User: The target is toxin ParE1/3/4 from Gammaproteobacteria: MEYFVKIMPSAQENLEDIIYYIALDSPDRAASFAKDLVASISNTLSTLPEGGAKHKGNIRKISYRGYTAFYRVKKYEKLVEILHFVNLSKPLVNRGIDFERID

The starting binder is a nanobody, numbered sequentially along its chain: QLQLVESGGGLVQAGGSMRLSCAASRNIIGFVMGWHRQAPGKQRELVAKIFRGKIDYADSVKGRFTISRDNTKNTVYLQMNSLKVEDTAVYYCAALDIPTLKNYWGQGTQVTVSS

Structure prediction before any mutation:
């Protein structure tokens, strides 16, 4: 049974920032990476929605290639909501994200 | 899909100014727009990029070049001031469509800076 994975507006903004950051060198590489990041995380969460580590409250996290997705599971709706994509090892990429308020 | 046409290039004396334009065939609001350049015998390099309120420049052009966009005209500009001989290159407009992740490139416009 598969869950629907939804990229919330806040996560979409994070993806745009990641793409913008990477596109300094190579627009083709930025596009390819963003597609791979979204596809890999979405495919995993669609079948394993509770596979990510607990973060805080009902928020879980899962990482792929240096980026971490923060998400929540709505079991009744069979829905995963991805709230943020961040690179936790590169603080400059994470500017403006308040980890205490990810919900 | 999306067509990009650069204009405004040509010959200019060192210390001079020039403005490049990139006309898009449709709305560019959701795109990362940028300028790249390629000098003879060198790799293509990013010059400037713009996405909504975010603007970034290559270190070699900071303070001299300004990127801007007019969404009502589907046009991106590069204002180049205090031009140097090393700015001589073919300048390309580029667009990255965030929703589809597709890239688009213009044909390029030659900028030649003479001493």
């Amino acid at each position: 049974m598969e869950y629907f994975v939804k990229i919330m507006p806040s996560a979409q903004e994070n993806l745009e920032d990641i793409i913008y950051y990477i596109a300094l060198d190579s627009p083709d590489r930025a596009a390819s990476f963003a597609k791979d990041l979204v596809a890999s995380i979405s495919n995993t969460l669609s079948t394993l929605p509770e596979g990510g580590a607990k973060h805080k409250g009902n928020i879980r996290k899962i990482s792929y290639r240096g980026y971490t997705a923060f998400y929540r599971v709505k079991k009744y709706e069979k829905l995963v909501e991805i709230l943020h994509f961040v690179n936790l090892s590169k603080p400059l990429v994470n500017r403006g994200i308040d980890f205490e308020r990810i919900d | 899909q999306l067509q990009l046409v650069e204009s405004g290039g040509g010959l200019v004396q060192a210390g001079g100014s020039m403005r490049l334009s990139c006309a898009a065939s449709r709305n560019i609001i959701g795109f990362v727009m940028g300028w790249h350049r390629q000098a003879p015998g060198k790799q293509r390099e990013l010059v400037a990029k713009i996405f909504r309120g975010k603007i970034d420049y290559a270190d070699s052009v900071k303070g001299r070049f300004t990127i801007s966009r007019d969404n009502t005209k589907n046009t991106v500009y590069l204002q180049m001031n205090s031009l140097k001989v090393e700015d001589t290159a073919v300048y390309y407009c580029a667009a990255l469509d965030i929703p589809t992740l597709k890239n688009y490139w213009g044909q390029g416009t030659q900028v030649t800076v003479s001493s």

Expert: All structures and binding effects here are computed rather than measured, so they may be mistaken.

User: The first candidate is I98P, in the binder's CDR3 loop. Does it outperform the starting design at binding?

Expert: The starting binder has no reliable placement on the target, so Ile98 has no known partners. The candidate is predicted to underperform, leaving the start as the working design. Proline restricts the backbone, but this complex is also too uncertain to show whether that matters.

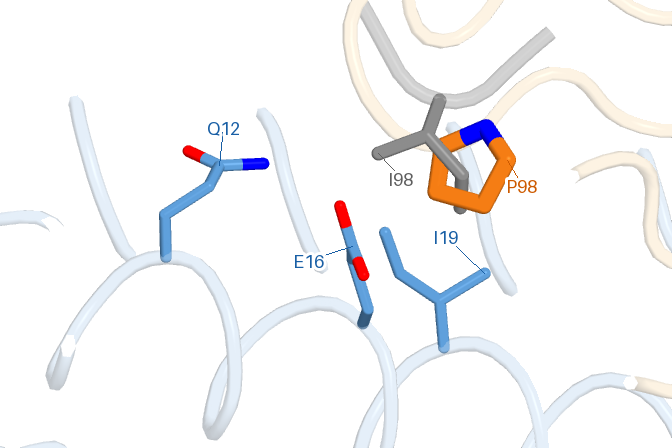
I98P is shown with the old side chain in gray, the new one in orange, and target Gln12, Glu16 and Ile19 in blue. Each close-up shows one of several predicted models, with close polar atoms joined by dashes; the discussion ignores those that don't recur across predictions.

User: Does the nanobody bind better with D56E, in CDR2?

Expert: What binder Asp56 touches is unresolved. Predicted binding is worse with glutamate, which keeps the charge and adds a methylene. Length may therefore matter, though no trustworthy contacts support that inference.

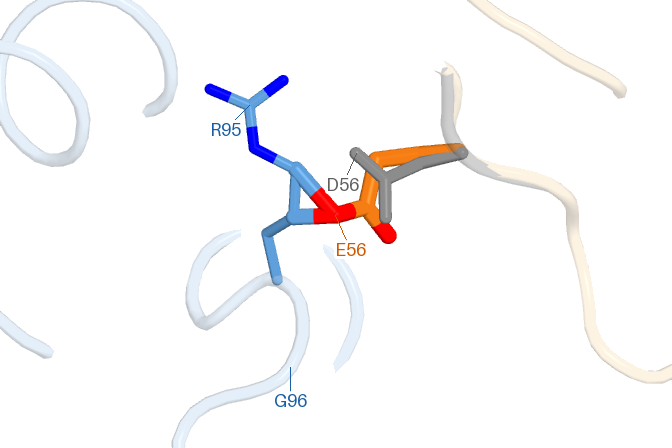
D56E is shown near target Arg95 and Gly96, with the old binder laid onto the new pose.

User: Is K54G, also in CDR2, likely to gain or lose affinity?

Expert: Binder Lys54 has no established partner. The candidate is expected to lose affinity. Glycine removes a positive charge and loosens the backbone, but with the docking unsettled, the cause stays open.

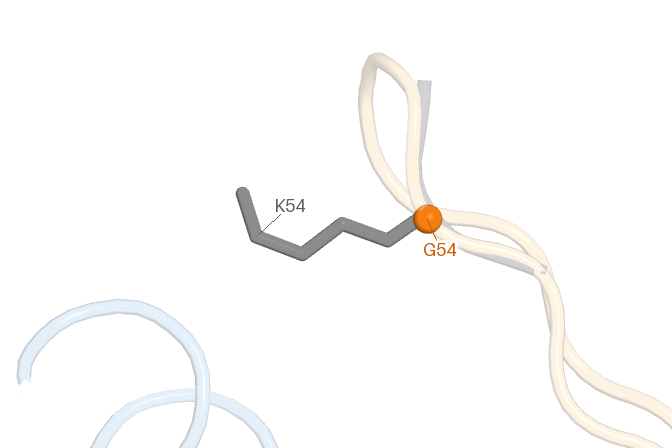
K54G is shown with the old binder laid onto the new pose and no target residue close enough to draw.

User: Should D56I go into the affinity-maturation round?

Expert: This makes binder Asp56, whose contacts are unknown, branched and hydrophobic. No, it seems to undermine predicted binding, and the placement stays doubtful. Since glutamate also loses, the position may prefer a short polar group.

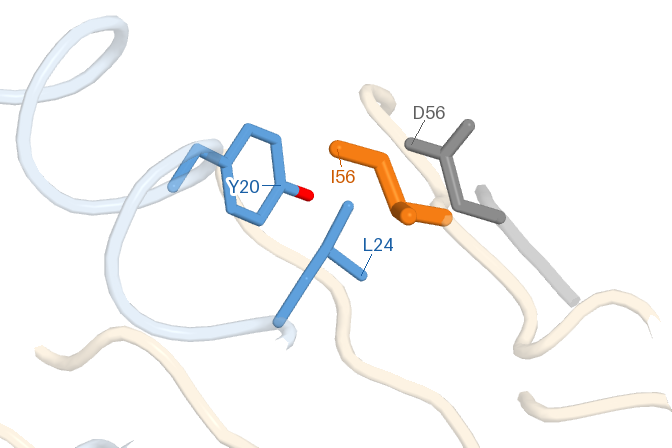
D56I is shown with target Tyr20 and Leu24.

User: Does K54Y improve complementarity at the interface?

Expert: An aromatic ring replaces binder Lys54, whose surroundings are undefined. No, modelled binding worsens. No dependable pose emerges, though lost positive charge is something this shares with the glycine replacement.

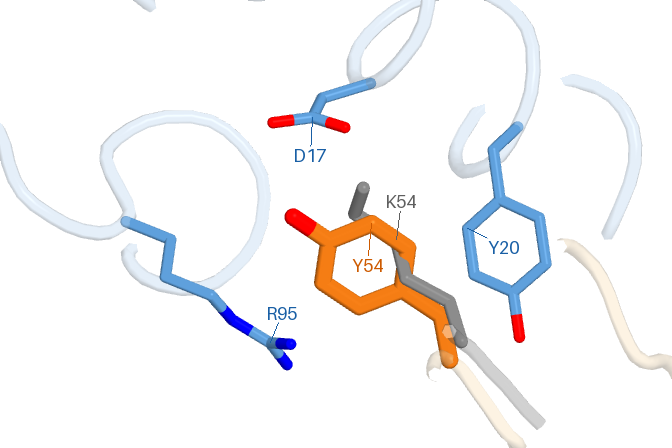
K54Y is shown with target Asp17, Tyr20 and Arg95.

User: Can you tell me whether K54V improves or worsens binding?

Expert: The same unplaced lysine becomes a compact hydrophobic residue, which worsens predicted binding. Contacts again cannot be assigned, but three quite different neutral replacements all lose, suggesting that lysine's charge or reach is useful.

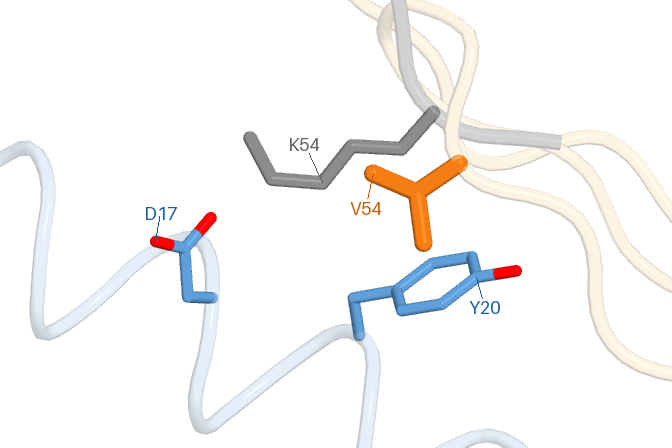
K54V is shown with target Asp17 and Tyr20.

User: Does R52S, in CDR2, outperform the working design?

Expert: Binder Arg52 has no identifiable partner in the working design. No, the candidate is predicted to underperform. Serine gives up both length and charge, but the complex is too poorly defined to say which counts.

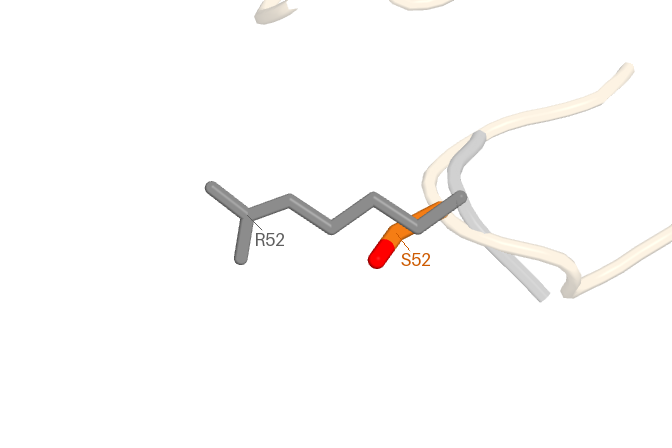
R52S is shown with the old binder superimposed on the new pose and no target residue within drawing range.

User: Does the nanobody bind better with I98K?

Expert: This puts a charge at binder Ile98, whose neighbors are uncertain. No, computed binding is about the same, and the replacement is not kept. With neither version convincingly docked, the tie says little about what this position tolerates.

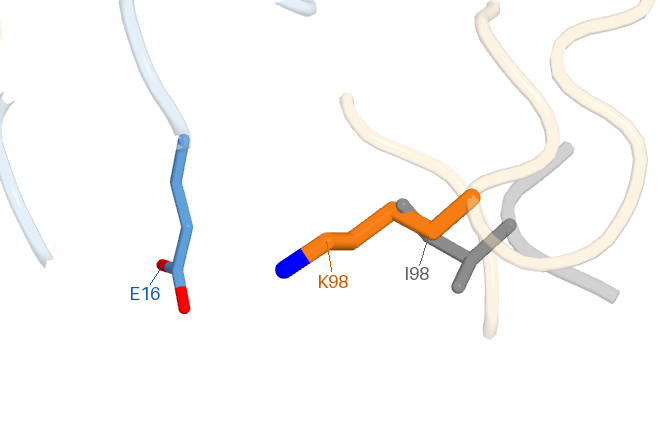
I98K is shown near target Glu16, with the old binder laid onto the new pose.

User: Assess whether R52F is likely to gain or lose affinity.

Expert: Binder Arg52, still without assigned contacts, becomes aromatic. The prediction is a loss of affinity. The pose remains unreliable, but since both small serine and bulky phenylalanine lose, the missing charge is a plausible cause.

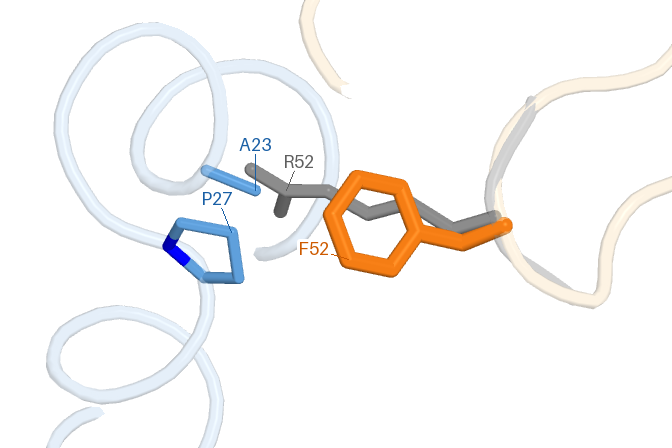
R52F is shown near target Ala23 and Pro27, with the old binder superimposed on the new pose.

User: Should K49L, in CDR2, go into the maturation round?

Expert: Binder Lys49 has no contacts that can be trusted. Yes, the replacement seems to boost predicted binding, and it enters the working design. The nanobody now takes a well-defined position, with its Leu49 against target Tyr20, Ala23 and Leu24. This helical patch is largely hydrophobic, so leucine probably covers it without the cost of burying a charge.

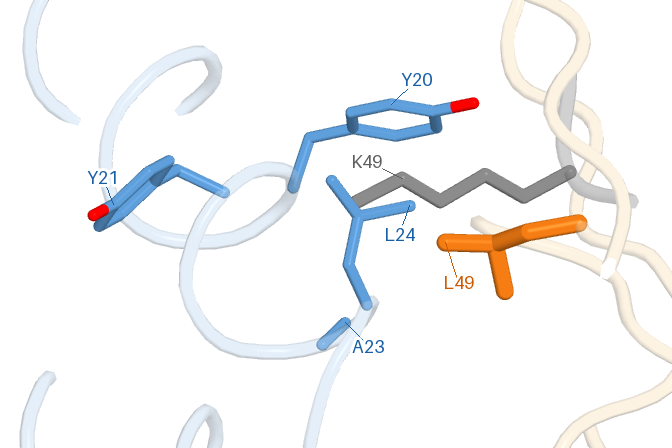
K49L is shown with target Tyr20, Tyr21, Ala23 and Leu24.

User: Does adding I55L, in CDR2, improve complementarity?

Expert: Binder Ile55 only grazes target Tyr20. No, predicted binding worsens sharply, so isoleucine stays. The candidate no longer docks reliably, which so marginal a contact does not explain. Isoleucine branches closer to the backbone than leucine and may help hold CDR2 in shape.

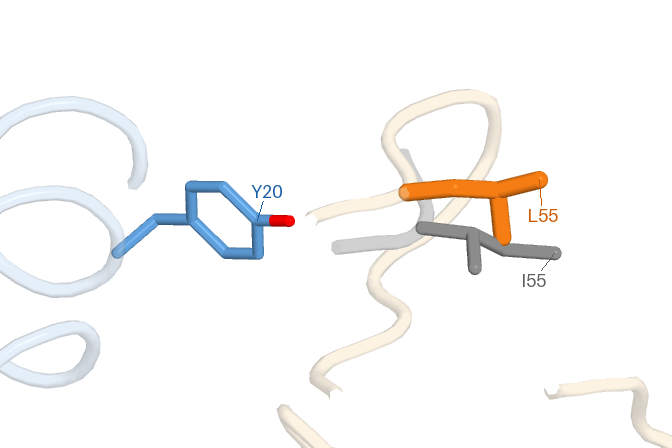
I55L is shown with target Tyr20.

User: Does P99T, in CDR3, improve or worsen binding?

Expert: Binder Pro99 makes no consistent contact with the target. The replacement improves predicted binding, and the working design becomes K49L+P99T. Thr99 has no lasting target contact either, so direct interactions do not explain the gain. Releasing proline's backbone constraint might let neighboring loop residues settle more favorably.

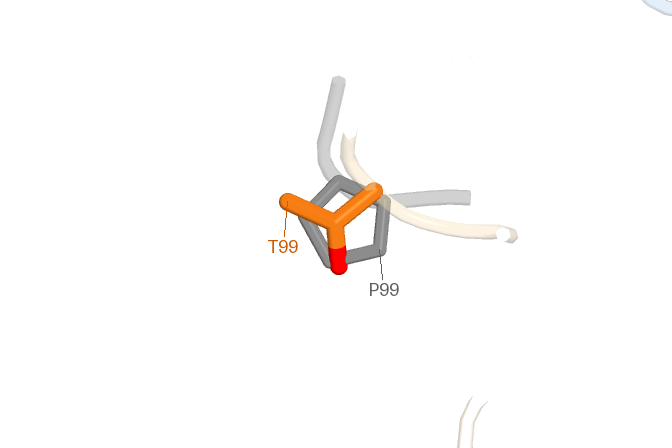
P99T is shown with no target residue near enough to draw.

User: Does L49K, restoring the original lysine, outperform the working design?

Expert: Binder Leu49 rests against target Tyr20, Ala23 and Leu24, and its backbone hydrogen-bonds to Tyr20. No, the reversal is predicted to underperform by a wide margin, and leucine stays.

Lys49 keeps the interactions with target Tyr20 and Leu24 and even adds a hydrogen bond to the Tyr20 backbone, but loses Ala23. Binder Leu96 gains packing with target Pro27, while binder His36, Phe51 and Asp56 lose theirs with target Pro27, Glu16 and Leu24, respectively. A charge on this hydrophobic patch probably disturbs more than a hydrogen bond can repay.

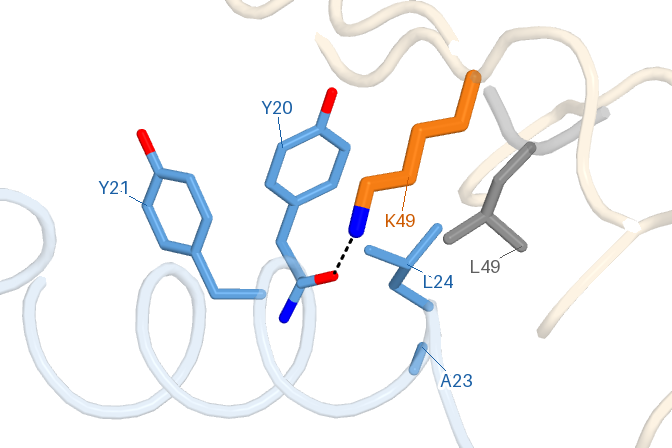
L49K is shown with target Tyr20, Tyr21, Ala23 and Leu24.

User: Does the nanobody bind better with N103W, in CDR3?

Expert: Binder Asn103 lies against target Pro27 and hydrogen-bonds to that residue's backbone and to target Asp28. No, modelled binding is worse, and the working design stands. Trp103 touches target Ala23 and Pro27 and retains the bond to the Pro27 backbone, but the bond to Asp28 disappears. So does the one from the binder's Leu49 backbone to target Tyr20, suggesting that the large ring shifts the binder.

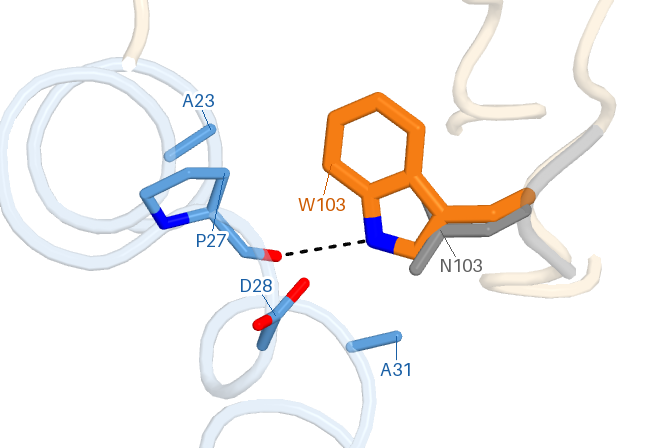
N103W is shown with target Ala23, Pro27, Asp28 and Ala31.

User: On the present working design, is I98K likely to gain or lose affinity?

Expert: Binder Ile98 now sits against target Glu16 and Ile19. A large loss of affinity is predicted, so isoleucine is retained. With lysine, the binder has no dependable placement. A nearby glutamate might seem to invite a positive charge, but nonpolar packing appears to matter more. The same replacement probably looks neutral in the starting design because there is no settled interface to disrupt.

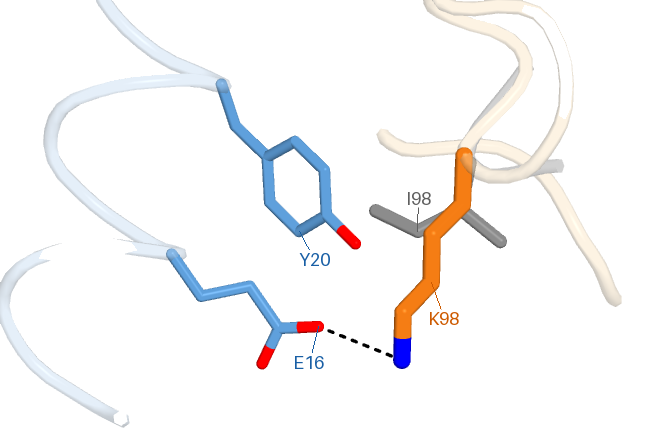
I98K is shown near target Glu16 and Tyr20, with the old binder laid onto the new pose.

User: Should N103V go into the maturation round?

Expert: This replaces binder Asn103, with its hydrogen bonds to target Asp28 and the Pro27 backbone. Yes, it seems to boost predicted binding greatly, and it joins the working design. Val103 gives up those bonds and nestles against both target residues, while binder Leu96 gains contact with Pro27. A compact nonpolar side chain probably lets the loop fit more closely, and the lost bonds may be worth little because water competes for them.

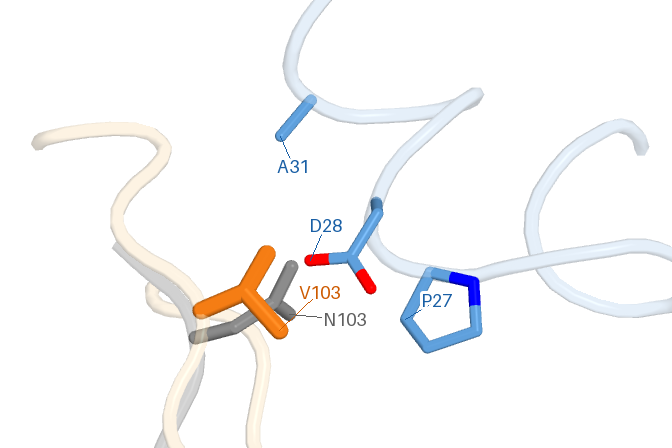
N103V is shown with target Pro27, Asp28 and Ala31.

User: Does V103R improve complementarity at the interface?

Expert: Binder Val103 fits against target Pro27 and Asp28. No, computed binding becomes far worse, so valine stays. Arg103 touches both and forms a salt bridge with Asp28, but binder His36 loses target Pro27, and binder Leu96 loses target Ile19 and Ala31. As with tryptophan, a large side chain seems to gain locally at the expense of the surrounding fit.

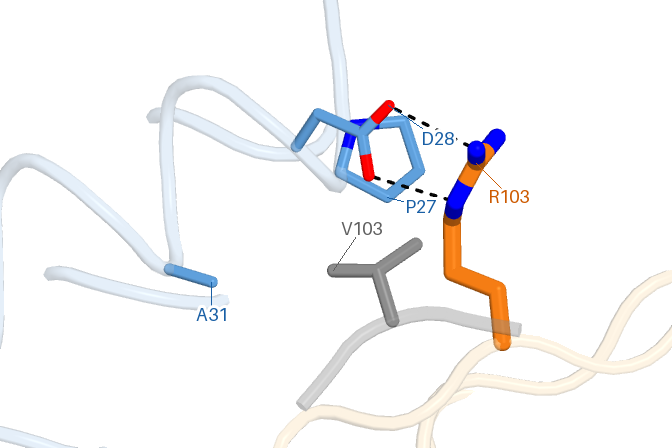
V103R is shown with target Pro27, Asp28 and Ala31.

User: Which design comes out best overall?

Expert: It is K49L+P99T+N103V, which has a confidently modelled interface and is predicted to bind far better than the start: QLQLVESGGGLVQAGGSMRLSCAASRNIIGFVMGWHRQAPGKQRELVALIFRGKIDYADSVKGRFTISRDNTKNTVYLQMNSLKVEDTAVYYCAALDITTLKVYWGQGTQVTVSS

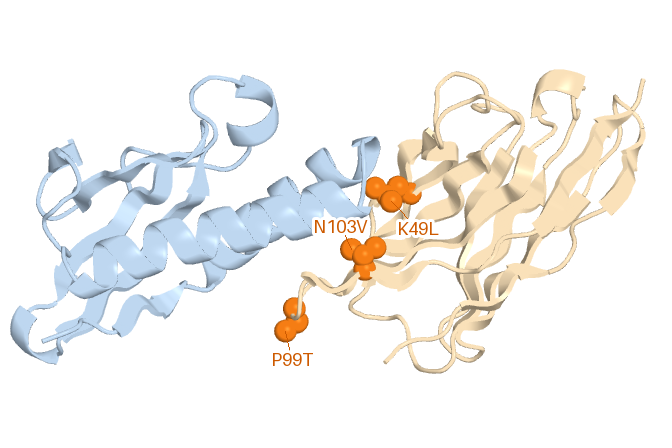
The final complex is shown with the target in pale blue, the binder in pale orange, and the side chains changed by K49L+P99T+N103V as orange spheres.

User: What does this target want from a binder?

Expert: The predictions favor close nonpolar packing along the target's helical surface from Glu16 to Lys35. The best-supported choices on the binder are leucine at 49 against target Tyr20, Ala23 and Leu24, isoleucine at 98 against Glu16 and Ile19, and compact valine at 103 against Pro27 and Asp28. Binder Val32, His36, Leu46, Phe51, Leu96, Leu101 and Trp105 extend the packing, though no replacement tests them.

Polar residues complement that core. In the final model, binder Arg52 and Lys54 form salt bridges with target Glu16 and Asp17, respectively, and binder Asp56 hydrogen-bonds to target Tyr20. This fits the losses on replacing them, although those comparisons involve uncertain poses. Positions with little direct contact matter too, with isoleucine favored over leucine at binder position 55 and threonine over proline at 99.

The predictions disfavor lysine at 49 or 98 in the formed interface, removing the positive charges at 52 and 54, and bulky side chains at 103. Here they favor preserving the surrounding packing over adding a hydrogen bond or salt bridge at its expense.